Substitutions in a minibinder directed at a bacterial putative pre-16S rRNA nuclease

The target is a putative pre-16S rRNA nuclease from bacteria, with the sequence: MGRCIGIDLGTKRVGLALSDSLNIIASPFKTLTFIDNDDLVSKLSNIINDNNVKTIILGLPLNMSGVDTEQTKKVRSFKDSLTKLNIPILFEDERLSSVSAKKSLIMQNVKTGHNKAEIDRTAAAIILQQFLDKKI

The starting minibinder has the sequence: DDEEEDDEEYDGDPDVFYARKRRLERRVRRLAARRRVDIAMVSFPRVDRIIDRYAENGEYLKAHDILRKRVKMFLILIRFLKEEQDEEERQ

This is the structural model for those sequences.
């Protein structure tokens, strides 16, 4: 059974999480820096192959009115770039109260610079866990 | 490191599994209360139900593997709350 990768796309960094081999629990995995979408897709392609990933779960940051923000537009463009990887790409709506509340909690600790990468990949794990909790 | 469960092999003993599960449950309650955190913010109720289901079926190796990852995720989440308490004490 293939694993899922959760992605929390930022401006300069992306947080990544992987599920266990049974797709029950998400764990923070890596935080990547990237120059542009093509660079990020190349780095992700290697991770996907190395970890037997069969599904991409991409966090979608809509505002409460359902309107695309600048970040939402970047996420949609990024999804288009990922289609060349030929594996399913599913959005996970970050407006759901459990994801939003948990992300707000961990983001309150951004003040220390050494936590930023851990926060990013933890946010990805929160997103992925919500997706996993909807299956079976 | 300092985690009793993370570096130890697990051989499938049900008594060891339940002892480790009870230790997690006490730790969750203690740390959430100390930090005044809504327990739901650090809970994984579906994951916990799956752990229980594997244990009920006698699949303790699977249950323990998931429990170990559940403990790690809890410790990551609760760590972000420690900074807020320390900041208040310095004021």
């Amino acid at each position: 059974m293939g694993r899922c990768i959760g992605i929390d796309l930022g401006t300069k960094r992306v947080g990544l999480a992987l599920s266990d081999s049974l797709n029950i629990i998400a764990s923070p995995f890596k935080t990547l820096t990237f120059i542009d979408n093509d660079d990020l897709v190349s780095k992700l392609s290697n991770i996907i192959n190395d970890n037997n990933v069969k599904t991409i779960i991409l966090g979608l940051p809509l505002n409460m009115s359902g309107v695309d923000t600048e970040q939402t537009k970047k996420v949609r463009s990024f999804k288009d770039s990922l289609t060349k990887l030929n594996i399913p790409i599913l959005f996970e709506d970050e407006r759901l109260s459990s994801v939003s509340a948990k992300k707000s909690l961990i983001m309150q600790n951004v003040k220390t610079g050494h936590n930023k990468a851990e926060i990013d990949r933890t946010a990805a794990a929160i997103i992925l866990q919500q997706f996993l909790d909807k299956k079976i | 490191d300092d985690e009793e469960e993370d570096d130890e092999e697990y051989d499938g003993d049900p008594d060891v599994f339940y002892a480790r599960k009870r230790r997690l449950e006490r730790r969750v309650r203690r740390l959430a209360a100390r930090r005044r955190v809504d327990i739901a913010m650090v809970s994984f109720p579906r994951v916990d139900r799956i752990i229980d289901r594997y244990a009920e079926n006698g699949e303790y190796l699977k249950a323990h593997d998931i429990l170990r990852k559940r403990v790690k995720m809890f410790l990551i989440l609760i760590r972000f709350l420690k900074e807020e308490q320390d900041e208040e004490e310095r004021q």

All structures and outcomes described here are computed predictions, plausible but untested by measurement.

The first variant changes binder Arg46 to Tyr, Val47 to Asn and Phe80 to Arg, a combination predicted to hurt binding severely. In the starting design, Arg46 forms a salt bridge with target Asp133 and hydrogen bonds to the nearby backbone, Val47 rests on target Ile24, and Phe80 lies among target Ile106, Asn109, Glu118, Ile119 and Thr122. The variant cannot be placed reliably on the target. Polar groups probably suit the two hydrophobic sites poorly, but no single substitution can be blamed. The starting design remains the reference.

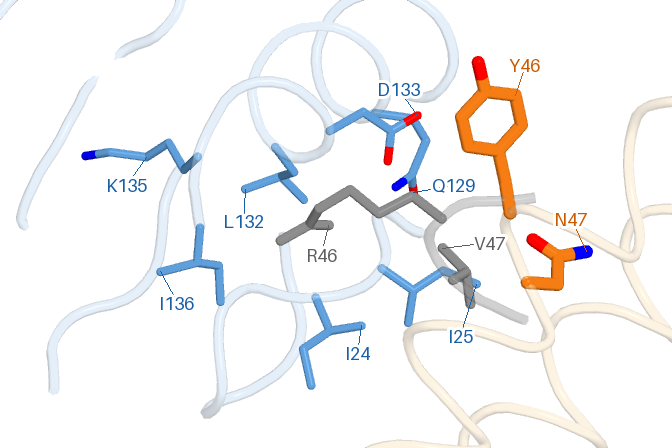
Binder Arg46 to Tyr and Val47 to Asn are overlaid on the starting pose near target Ile24 and Asp133, with old side chains gray, new ones orange and target residues blue. Throughout, dashed lines are the polar contacts of just the one model drawn; only those that persist from model to model count as bonds in the text.

The binder with Met73 changed to Phe is expected to bind about as avidly as the reference. From the third helix, methionine touches target Pro28 and Ala125, whereas the ring keeps Ala125 and exchanges Pro28 for Ile126 and Gln129. The trade appears even, and Met73 stays.

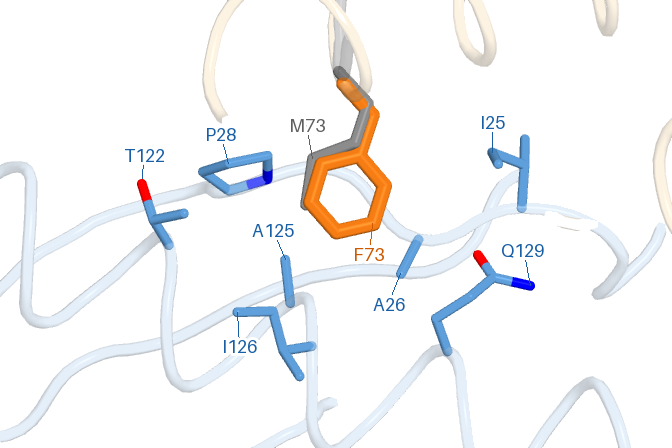
Binder Met73 to Phe is shown with target Pro28, Ala125, Ile126 and Gln129.

In our computational screen, Met41 to Ala is predicted to weaken binding. This loop methionine lies against target Ala101, Lys102 and Leu105, while alanine makes only a backbone hydrogen bond to Lys102. That bond seems not to repay the lost packing, so Met41 is retained.

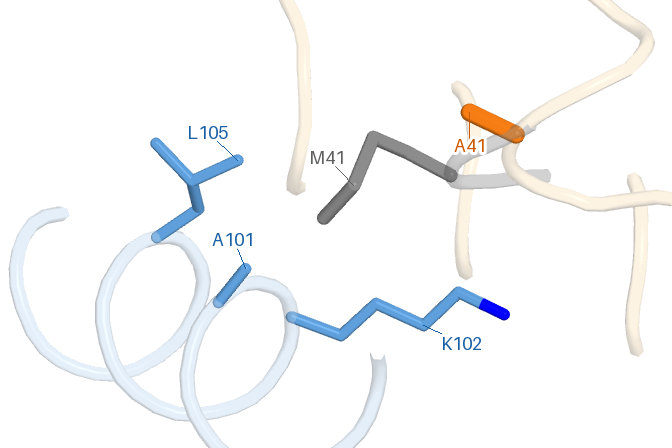
Binder Met41 to Ala is shown with target Ala101, Lys102 and Leu105.

The Phe80 to Leu change is predicted to help binding. At this third-helix position, leucine preserves the contacts with target Ile106, Glu118, Ile119 and Thr122 and the backbone hydrogen bond to Asn109, while packing against Asn115 instead of Asn109. The contacts differ little, but a branched aliphatic group may fit this partly hydrophobic site better than a flat ring. This variant becomes the reference.

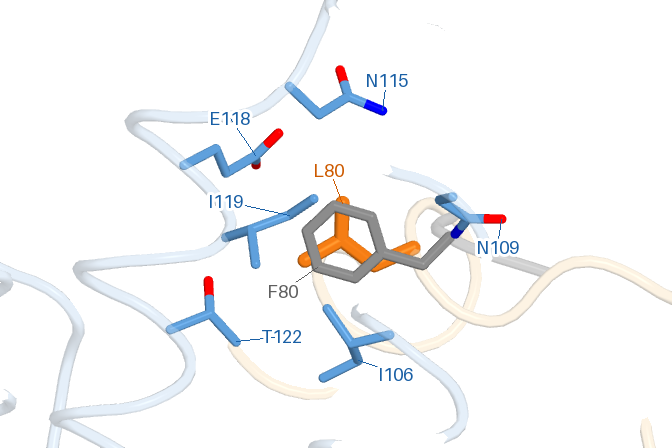
Binder Phe80 to Leu is shown with target Ile106, Glu118, Ile119 and Thr122.

With Tyr54 to Leu, Glu84 to Gly and Glu88 to Arg, the binder is expected to bind more avidly than the reference. Glu88 has no stable partner, but Arg88, late in the third helix, hydrogen bonds to target Ser104 and lies along Leu105 and Gln108. Gly84 only grazes the target, and Leu54 gives up the tyrosine's contacts with target Leu22 and Ile24. Elsewhere, binder Leu77 reaches target Ile126. The long arginine, offering both packing and a polar tip, is a plausible contributor, although it is not tested alone. All three substitutions are carried forward.

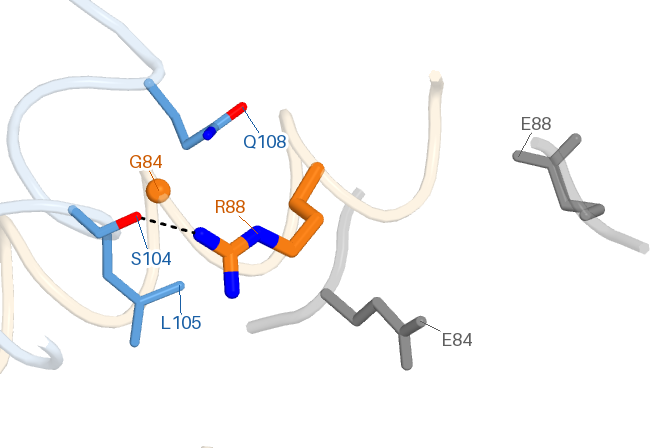
Binder Glu88 to Arg and Glu84 to Gly are shown near target Ser104, Leu105 and Gln108, with the old binder overlaid on the new pose.

Leu81 to Phe is computed to leave binding essentially unchanged. This third-helix leucine already covers target Leu105 and Ile106, and the ring extends to Lys102. Meanwhile, binder Leu80 regains a backbone hydrogen bond to target Asn109 but leaves Ile119, and binder Met41 loses its bond to target Lys102. Gains and losses may cancel, and the reference keeps leucine.

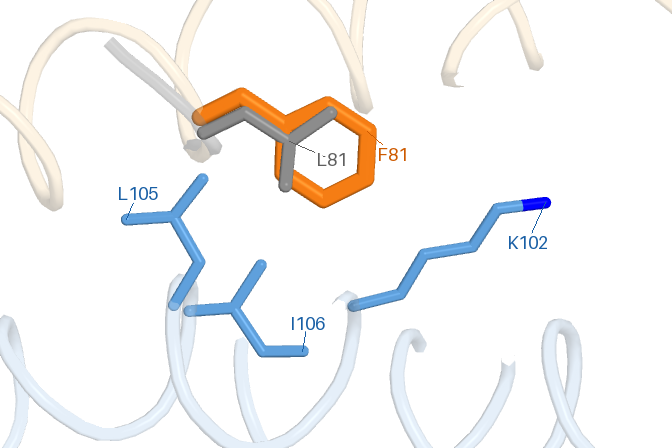
Binder Leu81 to Phe is shown with target Lys102, Leu105 and Ile106.

Changing Arg46 to Lys, Leu80 to Ser and Gln91 to Val is predicted to hurt binding greatly. Ser80 still touches target Ile106 but loses Glu118, Ile119 and Thr122, and the binder shifts on the target. Lys46 bonds to the backbone of target Asp133 instead of Leu132, while the binder's last residue makes little contact in either form. A small polar residue at position 80 is the likeliest cause, though the effects are confounded. None of the substitutions is kept.

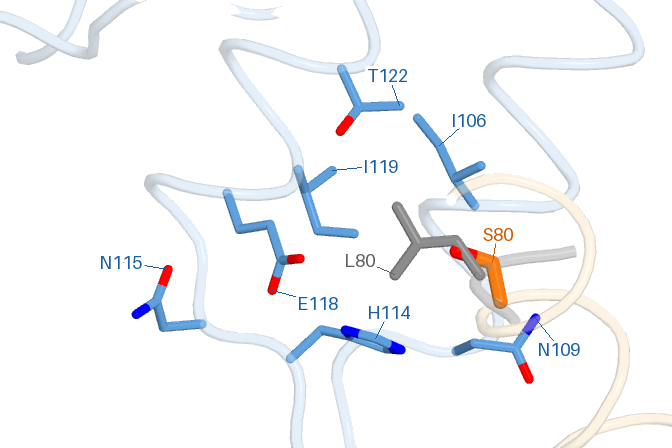
Binder Leu80 to Ser is shown with target Ile106, Asn109, Ile119 and Thr122.

The binder with Glu87 changed to Ala is expected to match the reference in affinity. Both side chains touch target Gln108 and Asn109 from the end of the third helix, which suggests that the carboxylate adds little. Glu87 stays.

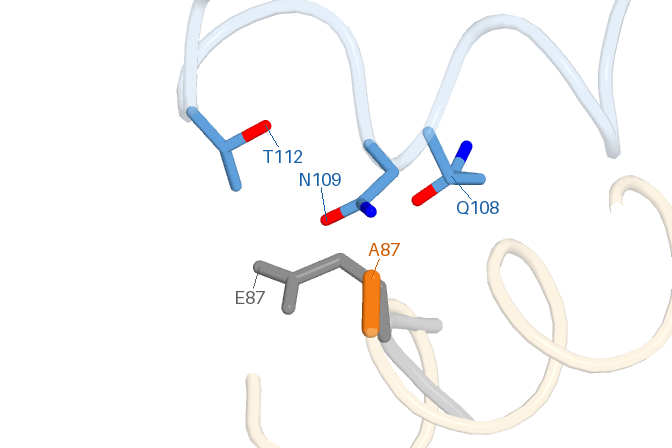
Binder Glu87 to Ala is shown with target Gln108, Asn109 and Thr112.

In the screen, Ile66 to Trp, Glu83 to Tyr and Arg88 to Thr are together predicted to weaken binding sharply. In the reference, Ile66 fits against target Asp20, Ile24 and Ile25, Glu83 is peripheral, and Arg88 bonds to target Ser104. No dependable bound structure emerges for the variant, so crowding by tryptophan and the short reach of threonine remain conjectures. The reference stands.

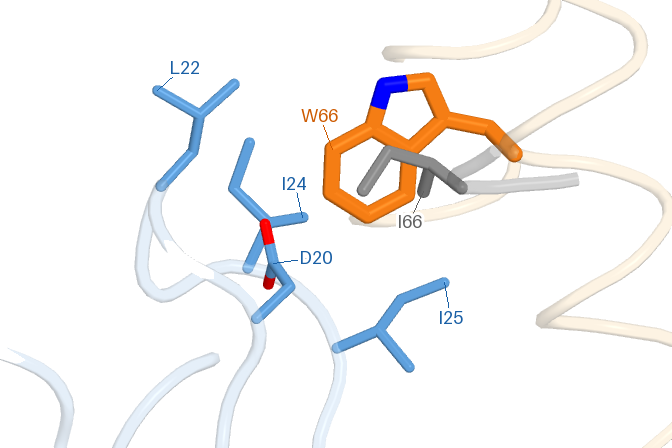
Binder Ile66 to Trp is shown with target Asp20, Leu22, Ile24 and Ile25.

The combination of Ile50 to His, Leu81 to Val and Gln91 to Met is predicted to hurt binding. His50, in the second helix, still meets target Ile24, and Met91 has no lasting contact. Val81 keeps target Leu105 but no longer reaches Ile106, and binder Arg46 loses its bond to target Leu132. Either the shorter valine or the more polar histidine could weaken hydrophobic packing, and the variant is set aside.

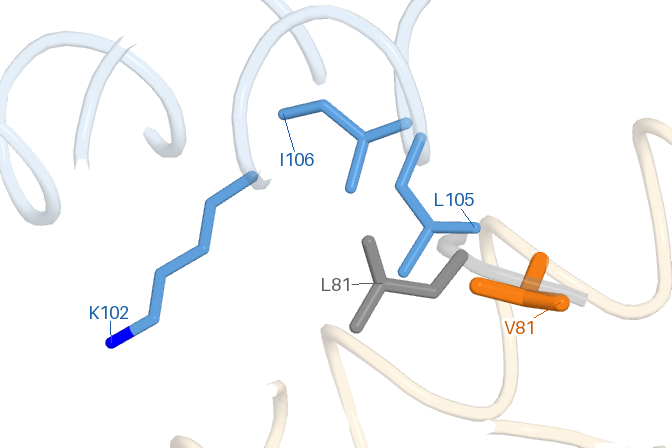
Binder Leu81 to Val is shown with target Lys102, Leu105 and Ile106.

With Leu81 changed to Pro, the binder is expected to bind far less avidly than the reference. Proline abandons target Leu105 and Ile106 and merely brushes Asn109, while binder Leu80 and Glu87 lose target Thr122 and Gln108, respectively. Lacking an amide hydrogen, proline probably distorts the helix that presents these residues. It is not adopted.

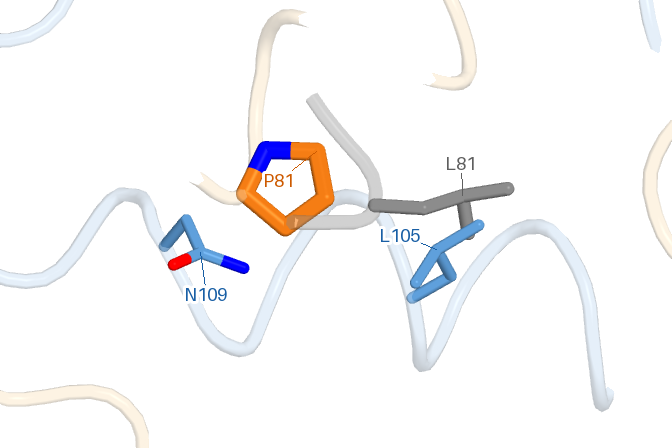
Binder Leu81 to Pro is shown near target Leu105 and Asn109, with the old binder overlaid on the new pose.

Arg46 to Thr, Ile66 to Asp and Lys69 to Thr are jointly computed to weaken binding by a wide margin. Thr46 touches target Asp133 but lacks the hydrogen bond to Leu132, and Thr69 maintains contact with target Ile25. Asp66 forfeits the packing against target Ile24 and Ile25 and brings a negative charge close to Asp20. Repulsion and lost packing probably compound each other, and the reference is unchanged.

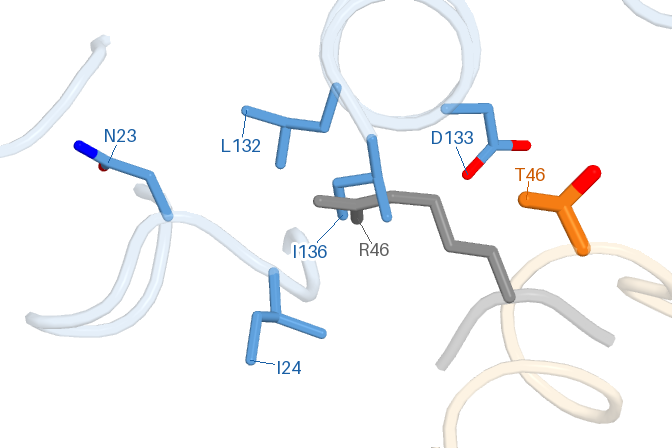
Binder Arg46 to Thr is shown with target Leu132, Asp133 and Ile136.

Changing Arg70 to Lys, Phe74 to Gln and Leu81 to Phe, all in the third helix, is predicted to help binding. Lys70 settles against target Ile25, which arginine only skims, and Phe81 again adds target Lys102. Position 74 has no stable target contact before or after. Binder Phe44 and Lys62 also gain target Ile25 and Leu22, respectively. Because Phe81 alone appears neutral, the gain probably depends on one or both of its companions. This variant becomes the reference.

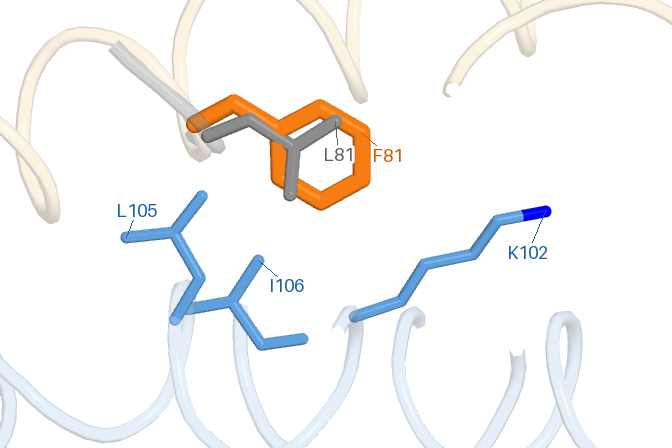
Binder Leu81 to Phe is shown in this variant with target Lys102, Leu105 and Ile106.

The binder with Lys69 changed to Phe is expected to bind less avidly than the reference. The ring keeps target Ile25 and adds Asp20, while binder Gln85, further along the same helix, loses target Leu105. The contacts do not clearly explain the result, although lysine may be the better neighbour for an acidic residue. Lys69 is retained.

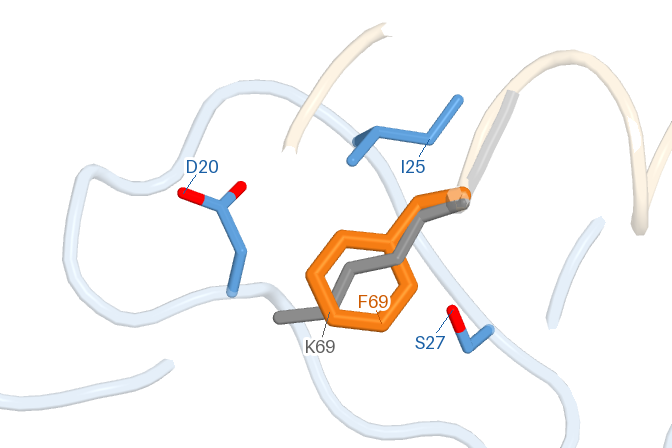
Binder Lys69 to Phe is shown with target Asp20, Ile25 and Ser27.

In the screen, Arg79 to Ala, Leu80 to Phe and Phe81 to Tyr are predicted to weaken binding. Alanine removes the salt bridge to target Glu118, and Tyr81 loses target Lys102. Phe80 touches more of the target than leucine does, adding Asn109 and Ile119, yet it is the less favored of the two when compared directly. Each substitution could contribute, and none is carried forward.

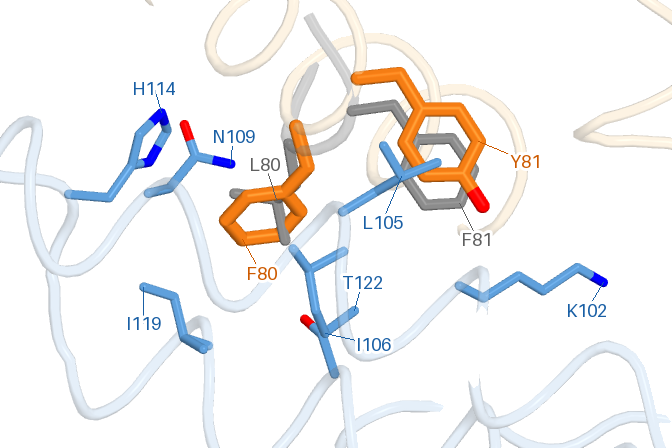
Binder Leu80 to Phe and Phe81 to Tyr are shown with target Lys102, Leu105, Ile106 and Ile119.

The Phe81 to Trp change is predicted to hurt binding. Despite its size, tryptophan retains only target Leu105, losing Lys102 and Ile106, and binder Gln85 and Glu87 also lose their contacts. The indole may be too bulky to let this end of the helix sit closely. Phe81 stays.

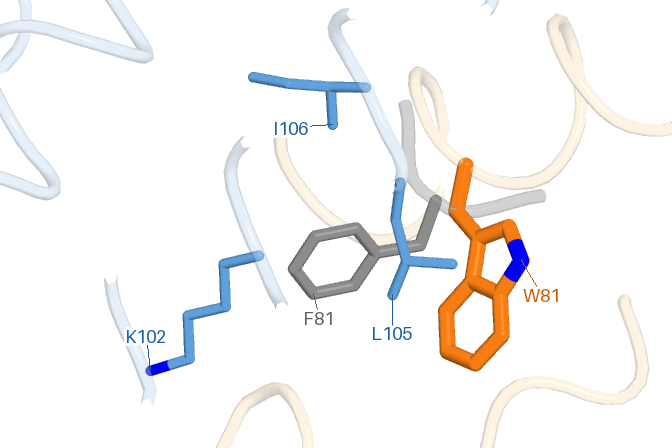
Binder Phe81 to Trp is shown with target Lys102, Leu105 and Ile106.

With Leu80 changed to Thr, the binder is expected to bind less avidly than the reference. Like serine, threonine touches target Ile106 and makes a backbone hydrogen bond to Asn109, but misses Glu118 and Thr122. This isolated substitution supports the inference that the site needs a longer, nonpolar side chain, and Leu80 remains.

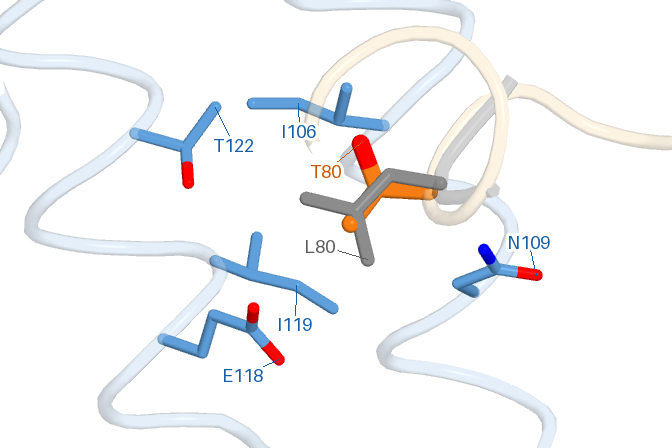
Binder Leu80 to Thr is shown with target Ile106, Asn109, Glu118 and Thr122.

Phe44 to His, Val47 to Leu and Phe81 to Leu are together computed to weaken binding. In the binder's loop, His44 exchanges packing against target Ile25 and Gln129 for a hydrogen bond to Asp133, and nearby binder Arg46 loses its bond to target Leu132. Leu47 keeps the valine's partners, while Leu81 gives up target Lys102. Since leucine and phenylalanine at 81 appear equivalent in an earlier background, suspicion falls more on the other two substitutions. The reference stands.

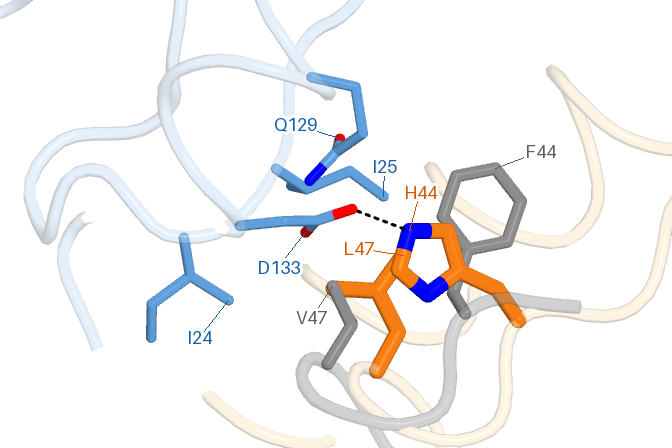
Binder Val47 to Leu and Phe44 to His are shown with target Ile24, Ile25, Gln129 and Asp133.

The Val47 to Trp change is predicted to hurt binding severely. From the second helix, valine sits against target Ile24 and Ile25, whereas tryptophan leaves Ile24 and reaches Gln129. Binder Phe44 loses both target Ile25 and Gln129, and binder Arg46 loses its bond to target Leu132. The large ring apparently displaces its neighbours, and Val47 is kept.

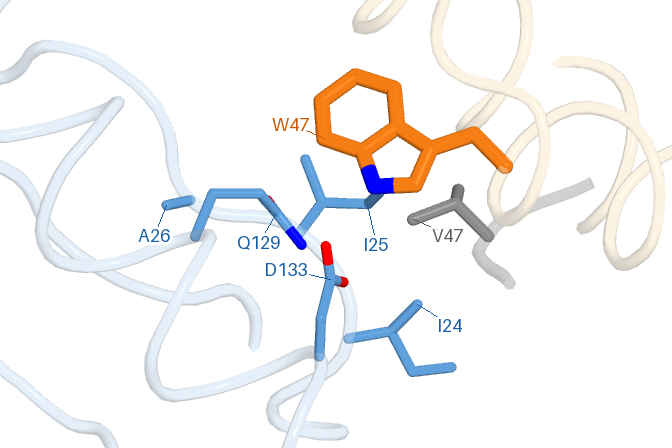
Binder Val47 to Trp is shown with target Ile24, Ile25 and Gln129.

The highest-ranked design carries Tyr54 to Leu, Arg70 to Lys, Phe74 to Gln, Phe80 to Leu, Leu81 to Phe, Glu84 to Gly and Glu88 to Arg. Its interface is modelled with confidence, and it is predicted to bind far better than the starting design. Its sequence is: DDEEEDDEEYDGDPDVFYARKRRLERRVRRLAARRRVDIAMVSFPRVDRIIDRLAENGEYLKAHDILRKKVKMQLILIRLFKEGQDERERQ

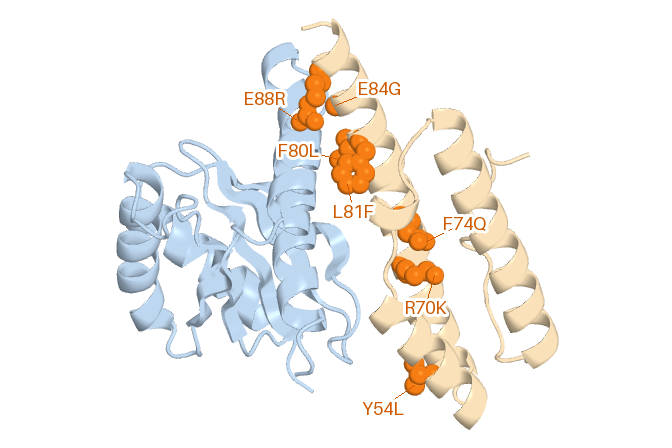
The final complex is shown with the target pale blue, the binder pale orange and the side chains that differ from the start as orange spheres.

Overall, the predictions favor a binder that covers two hydrophobic regions with side chains of matching size. On the target's helical surface around Leu105, Ile106 and Thr122, they favor leucine at binder position 80 over phenylalanine or a small polar residue. Binder position 81 accepts leucine or phenylalanine, but tryptophan and especially proline are best avoided. Methionine is preferred to alanine at 41, while 73 takes methionine or phenylalanine.

At the target's Ile24 and Ile25 loop, the predictions favor a compact residue such as valine over tryptophan at binder position 47, and lysine over phenylalanine at 69. Binder Phe44, Ile50, Ile66 and Lys70 complete this patch, although their support comes only from combined substitutions. The same caution applies to the flanking polar contacts, binder Arg46 with the target Leu132 backbone, Arg79 with target Glu118, and Arg88 with target Ser104, and to avoiding a negative charge beside target Asp20. Where hydrophobic packing can be traded for a new hydrogen bond, the predictions generally favor keeping the packing.